# Reshaping a nanobody against a thermonuclease family protein

The surface covered by this nanobody took in neighbouring strands, a helix and the loops around them, mixing hydrophobic side chains with charged ones. It belonged to a thermonuclease family protein from Alphaproteobacteria. Every structure and binding change described here was a computer model's prediction, with nothing observed in the laboratory.

Target: MTCIVDGDTFWLDGQKVRVADINTPEISRPRCALEKAKGDKATARMMQLLNQGPFELARNGRDEDRHGRKLRIVMRGGQSLGDTLIQEGLAEPWIGRRKNWC

Starting nanobody: QVQLVESGGGLVQAGGSLRLSCAASGFAFSSRNMWWYRQAPGKEREWVAAISNDGGTTWYADSVKGRFTISRDNAKNTVYLQMNSLKPEDTAVYYCNVLAEKAPNDFKRYWGQGTQVTVSA

Here is the predicted structure of the unmutated complex.
């Protein structure tokens, strides 16, 4: 069972997965209206991508973050779904900190 | 031991052209999409272009569409960025980038050191 949280976080079979290779705008505590709007689009788009068919989870270093979320790259046909969001302007590569989307 | 080495940057007048190269090693080059990013002074890094593993599909940021062309040569493990009709706004350090296997089923995003492009008015 797959349940979206936001553009870089979802639940899979009772485990919370953080999409480790990207960062998307916040939707629960956004810094501005622009961040909220982009975050809503990224969330909807990731949900569409996850629902289009099977995907595989790959590691990106350590297994979990400090919050117990599984750190994974979501792959389909050898390509990252997170990279698709980057190409669409809805995400950035994760660089160790969150981007200012405002 | 993934290595990405950019070259071809320099100083050019507005309206001019440059061709950047990125020599890659230490991973299965022909199995990975390749990416160009740039970072202008005082700005956050932004995506510029991407090319599929076989070279059959390309993607561009709106700001460079029609002016920049990404290409690759899988025999030479090299990706290129042809930049035409350059504008002062294109001034930045340009980076190539790959999401590649560090270990079986364990991926990491690797960045080159970058090459400076300066476009004078």
């Amino acid at each position: 069972m797959t349940c979206i949280v936001d553009g870089d976080t979802f639940w899979l079979d009772g485990q919370k997965v953080r999409v480790a290779d990207i960062n998307t705008p916040e939707i629960s505590r956004p810094r501005c209206a622009l961040e909220k709007a982009k975050g809503d689009k990224a969330t909807a788009r990731m949900m569409q991508l996850l629902n289009q068919g099977p995907f595989e989870l790959a590691r990106n270093g350590r297994d979990e973050d400090r919050h117990g979320r599984k750190l994974r790259i979501v792959m389909r046909g050898g390509q990252s779904l997170g990279d698709t969001l980057i190409q669409e302007g809805l995400a950035e590569p994760w660089i160790g900190r969150r981007k200012n989307w405002c | 031991q993934v290595q990405l080495v950019e070259s071809g940057g320099g100083l050019v007048q507005a309206g001019g052209s440059l061709r950047l190269s990125c020599a890659a090693s230490g991973f299965a080059f022909s199995s990975r999409n390749m990416w160009w990013y740039r970072q202008a002074p005082g700005k956050e890094r932004e995506w510029v272009a991407a090319i599929s593993n076989d070279g059959g599909t390309t993607w561009y940021a709106d700001s460079v569409k029609g002016r920049f062309t990404i290409s690759r040569d899988n025999a030479k493990n090299t990706v290129y960025l042809q930049m035409n009709s350059l504008k002062p706004e294109d001034t930045a350090v340009y980076y190539c980038n790959v999401l590649a296997e560090k270990a079986p089923n364990d991926f990491k995003r690797y960045w080159g050191q970058g090459t400076q492009v300066t476009v004078s008015a």

Numbering runs sequentially along each chain and follows no antibody scheme. Every substitution was in the nanobody, and each mutant was built from and compared with the current lead, initially the starting design.

## F107L + K108Y

In CDR3, F107 lay against target A58 and M75 and made backbone hydrogen bonds with R59 and N60, while K108 only grazed N60. Replacing them with leucine and tyrosine brought a large predicted loss. No reliable complex emerged. Leucine may have filled the ring's place poorly, but the tyrosine could also have been responsible.

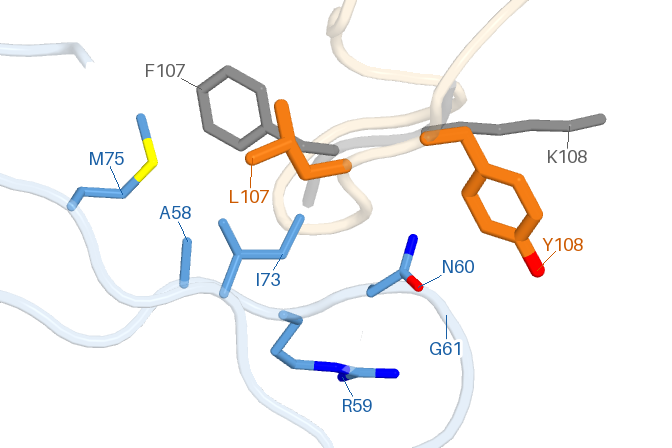
F107L + K108Y overlaid on the earlier pose near target A58, R59 and M75, with old side chains gray, new ones orange and target residues blue. The close-ups each come from a single predicted structure, whose polar contacts are dashed; the description keeps to bonds found in a majority of the models.

## R32Q

R32 in CDR1 hydrogen-bonded to the backbone of target G78. Glutamine here was predicted to be helpful, and the mutant became the current lead. Q32 had no lasting contact with the target, so the contacts did not explain the gain.

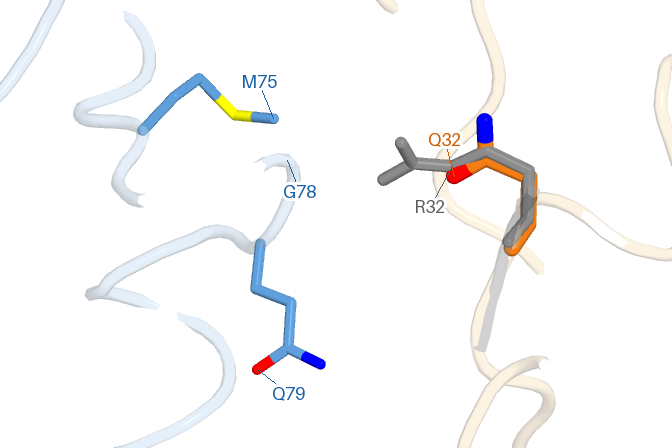
R32Q near target M75, G78 and Q79.

## S31D + D106E

S31 in CDR1 had no consistent target partner, whereas D106 in CDR3 leaned on target R59 and hydrogen-bonded to the G61 backbone. Adding one acid and lengthening the other gave a much poorer predicted binder. Its placement was uncertain, and neither substitution could be blamed individually.

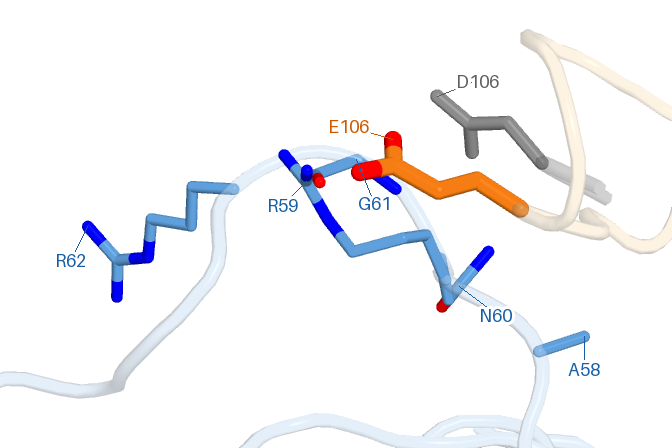
D106E overlaid on the earlier pose near target R59, N60 and G61.

## S31D + L99I

The same aspartate at the free S31 was paired with isoleucine at CDR3's L99, which rested on target I73. The combination was predicted to impair binding severely. Again the model found no convincing arrangement, leaving the cause open.

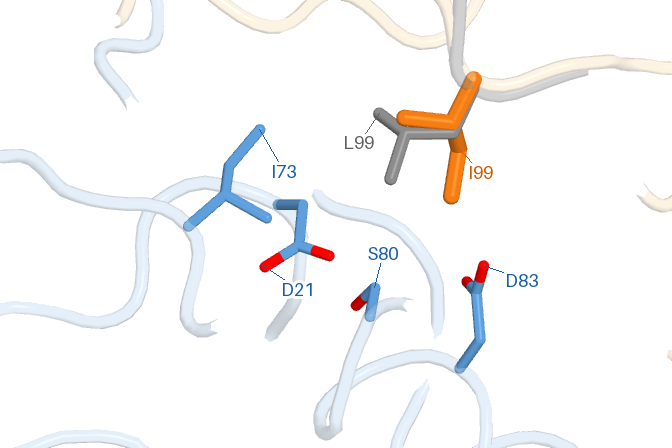
L99I overlaid on the earlier pose near target D21, I73 and D83.

## L99I

Here only L99, the partner of target I73, was changed. The predicted loss was large, with no dependable complex. Isoleucine branches closer to the backbone than leucine, a shape these surroundings may not have accommodated. S31D was therefore not needed to explain the previous result.

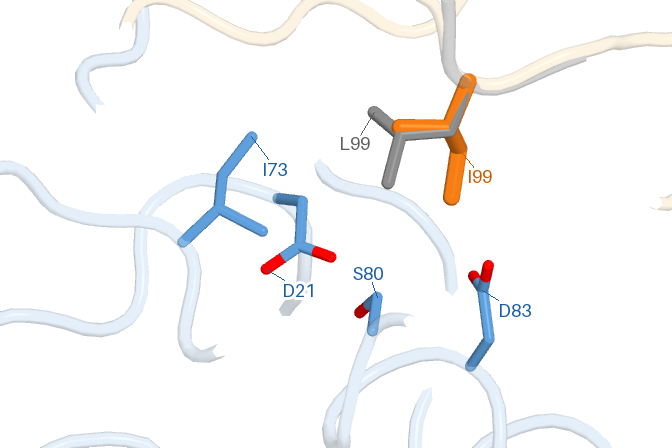
L99I overlaid on the earlier pose beside target I73, S80 and D83.

## D106G

Glycine removed the side chain of D106, the residue contacting target R59 and G61. This was predicted to be very harmful, and the nanobody could not be placed with confidence. Losing an acid beside arginine, or loosening the loop, might account for it.

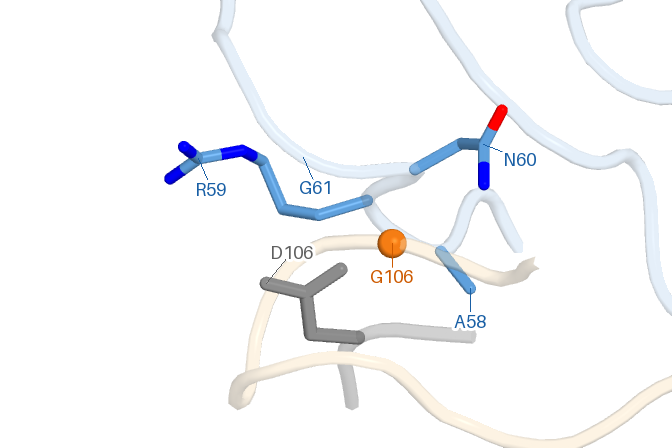
D106G overlaid on the earlier pose near target R59 and G61.

## W35Q + D106E

W35 in CDR1 covered D83, I86 and Q87 on the target helix, and D106 sat by target R59 and G61. With glutamine and glutamate in their places, the mutant was a better predicted binder and became the current lead.

Q35 hydrogen-bonded to target D83, while E106 kept its predecessor's contacts. Nanobody N33 gained a hydrogen bond to target Q79, and Y37 reached target I86, although nanobody W59 left target Q87. A smaller, polar residue may have suited the helix's polar groups, but neither substitution was tested alone.

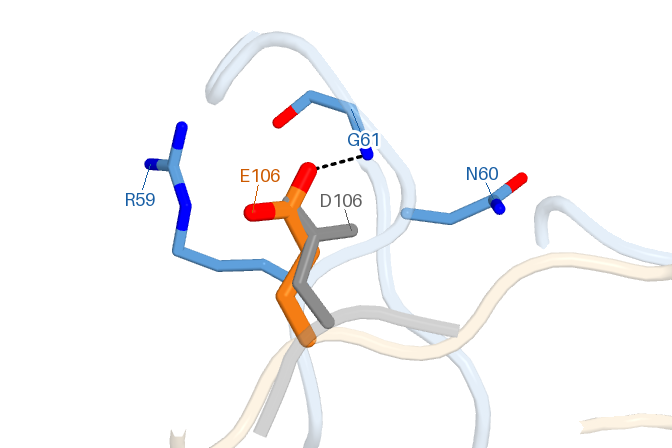
D106E beside target R59, N60 and G61.

## K108L + R109S

K108 brushed target N60, and its CDR3 neighbour R109 now formed salt bridges with target D21 and D83 while resting on P93. Leucine and serine there were predicted to impair binding. The nanobody adopted a different pose, with L108 against target G53 and P54 and S109 hydrogen-bonded to N51. Losing the salt bridges plausibly released it from its original position.

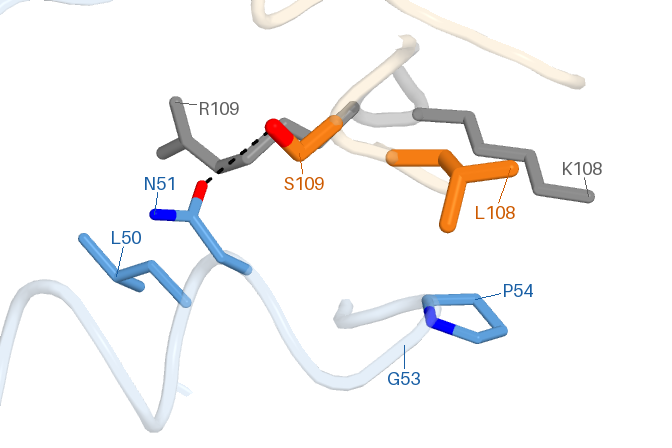
K108L + R109S near target N51, G53 and P54, with the old binder overlaid on the new pose.

## R109H

Histidine alone replaced R109, the bridge between target D21 and D83. A steep predicted loss followed, without a trustworthy pose. Shorter and mostly uncharged, histidine probably could not engage both acids.

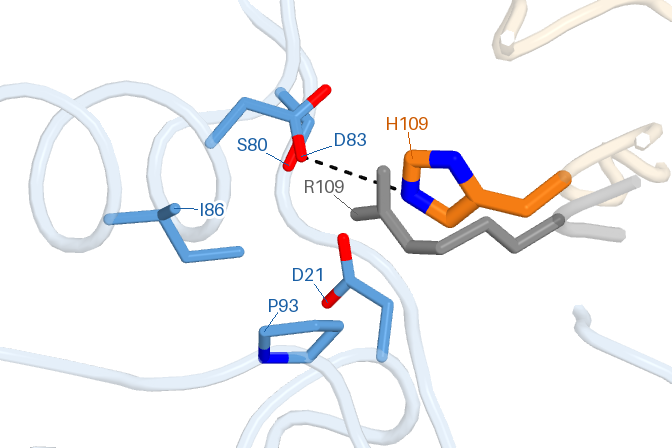
R109H near target D21, D83 and P93.

## A50I + R109W

A50 in CDR2, in light contact with target Q87, became isoleucine, and R109 traded its position between the target acids to tryptophan. The result was a far poorer predicted binder whose position remained unresolved. The missing charge was a likely cause, though crowding by I50 could have contributed.

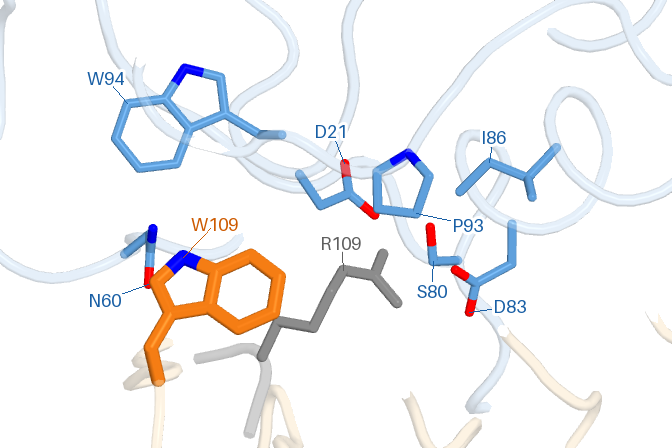
R109W near target D21, D83, P93 and W94.

## L99I

L99 still rested on target I73 when isoleucine was tried in the lead carrying Q35 and E106. The substitution was predicted to improve binding and was carried forward.

I99 touched both I73 and D21 of the target. Nanobody N33 settled against target Q79, Q35 added a hydrogen bond to target Q87, and R109 added one to the target's D21 backbone. Nanobody N105 gave up contacts with target L57 and A58. The same substitution had thus reversed its effect, perhaps because removing the bulky W35 had allowed a different fit.

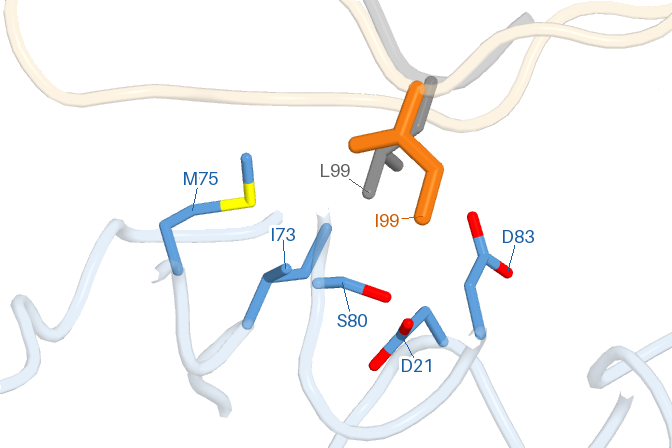
L99I among target D21, I73, M75 and D83.

## I99R + F107W

I99 lay against target D21 and I73, and F107 against A58 and M75. Enlarging them to arginine and tryptophan was predicted to be strongly harmful.

R99 did form salt bridges with target D21 and D83, and W107 kept the hydrophobic contacts. However, position 107 lost its hydrogen bond to target N60, and the recent gains at nanobody N33, Q35 and R109 disappeared. Extra bulk may have disturbed the fit, or R99 may have competed with R109. New salt bridges did not guarantee a predicted gain.

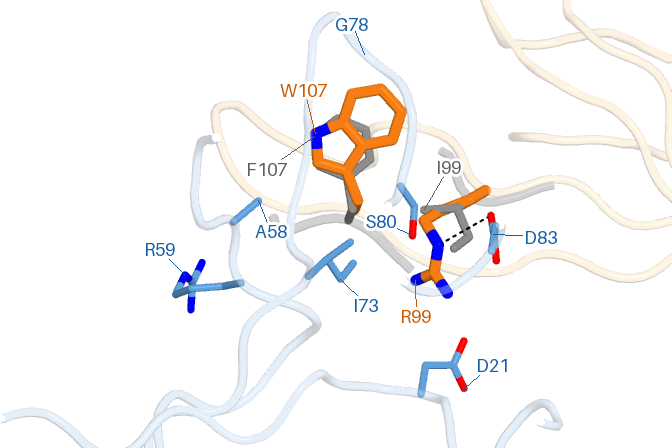
I99R + F107W near target D21, A58, I73 and D83.

## Q35R

Q35 hydrogen-bonded to target D83 and Q87. Arginine in its place produced a large predicted loss and no credible complex. Although it could pair with an acid, it may have been too long, or brought positive charge too near nanobody R109.

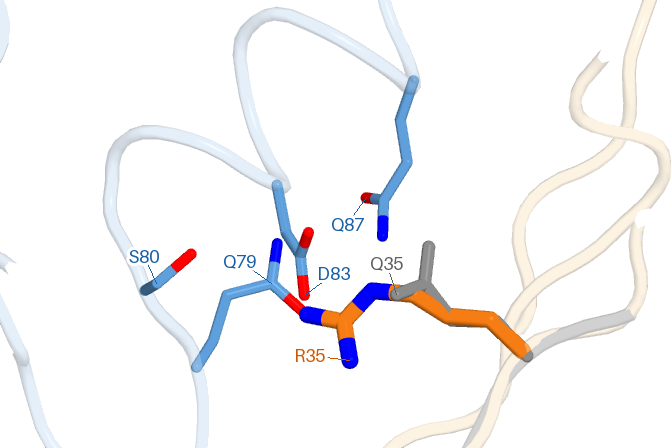
Q35R overlaid on the earlier pose near target D83 and Q87.

## R109I

R109 held target D21 by side chain and backbone, besides contacting D83 and P93. Isoleucine was predicted to be very harmful, leaving the binding mode uncertain. A hydrophobic side chain presumably could not stand in for the charged network.

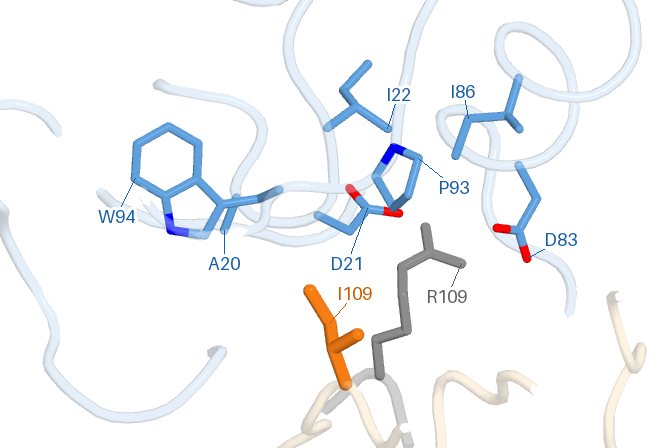
R109I near target D21, D83 and P93.

## S31G

S31 now just skimmed target G78. Glycine was predicted to be harmless but no improvement, so the current lead stayed. G31 made the same faint contact, suggesting that the serine side chain contributed little.

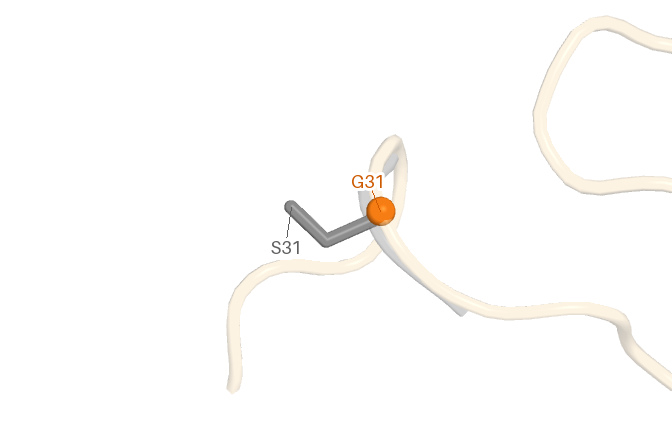
S31G, with no target residue close enough to be drawn.

## I99L + E106Q

I99 contacted target D21 and I73, while E106 had a salt bridge with target R59 and a hydrogen bond to G61. Restoring leucine and neutralising the acid gave a poorer predicted binder.

Q106 still touched R59 but lost both polar interactions. L99 kept only I73, and the contact changes that had accompanied isoleucine were reversed. Either substitution, or both, could have caused the decline.

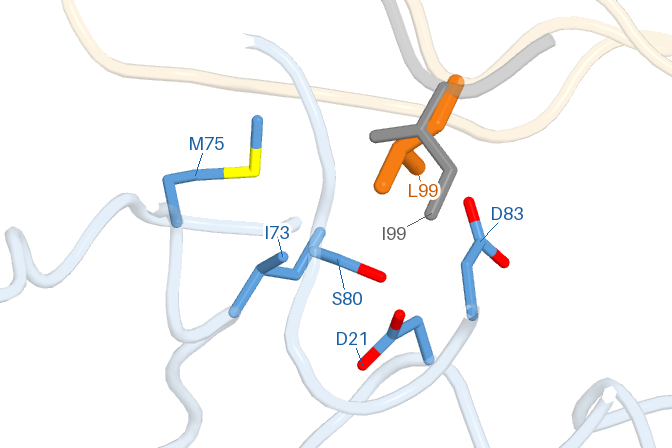
I99L near target D21, I73 and M75.

## N33Y

N33 in CDR1 shared a backbone hydrogen bond with target G78 and nestled against Q79, hydrogen-bonding to it too. Tyrosine was predicted to impair binding greatly, and no pose was well supported. The ring was probably too large for this close polar contact.

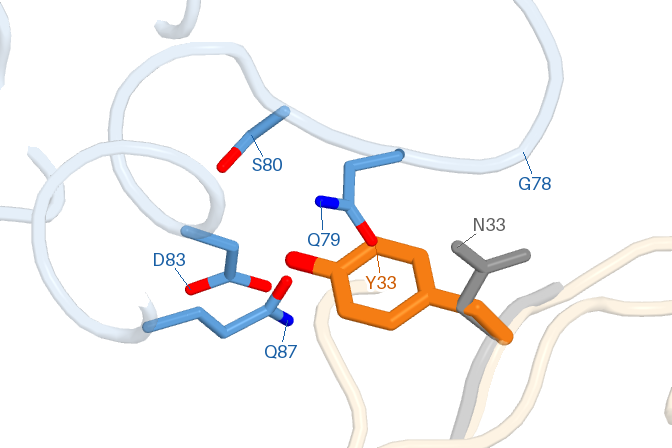
N33Y overlaid on the earlier pose near target G78 and Q79.

## F107E

Glutamate replaced F107, whose ring covered target A58 and M75. The predicted loss was severe, and the model could not settle on a complex. Putting a charge on that hydrophobic patch was likely unfavourable.

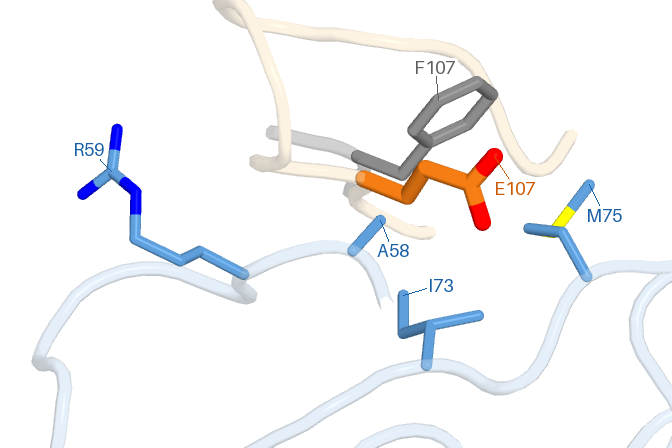
F107E overlaid on the earlier pose near target A58, I73 and M75.

## R32Q + W35Q + L99I + D106E

The best design carried these four substitutions. It was a far better predicted binder than the starting nanobody, with a confidently modelled interface.

Final nanobody: QVQLVESGGGLVQAGGSLRLSCAASGFAFSSQNMQWYRQAPGKEREWVAAISNDGGTTWYADSVKGRFTISRDNAKNTVYLQMNSLKPEDTAVYYCNVIAEKAPNEFKRYWGQGTQVTVSA

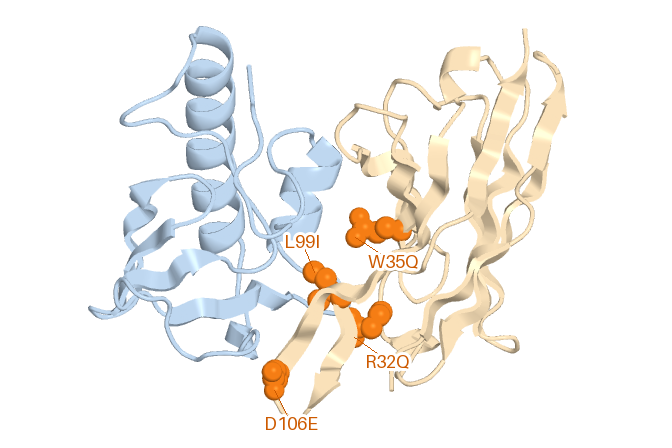
The final complex, with the target pale blue, the nanobody pale orange and side chains differing from the start as orange spheres.

## What the target asked of a binder

The predictions favoured a CDR3 whose backbone paired with target R59, carrying an acid at 106 beside that arginine and phenylalanine at 107 over target A58 and M75. They strongly favoured arginine at 109, between target D21 and D83. Position 99 suited an aliphatic side chain against target I73, with isoleucine preferred only once Q35 and E106 were present.

In CDR1, the favoured residues were modest and polar: N33 against target G78 and Q79, and Q35 against target D83 and Q87. Glutamine was preferred to arginine at 32, while 31 tolerated glycine. Framework Y37, W47 and W111 covered target I86, Q87 and P93, but were never varied.

The predictions argued against replacing R109, removing the side chain at 106, putting an acid at 107, or introducing tyrosine at 33 or arginine at 35. They also warned against judging a substitution apart from the rest of the design.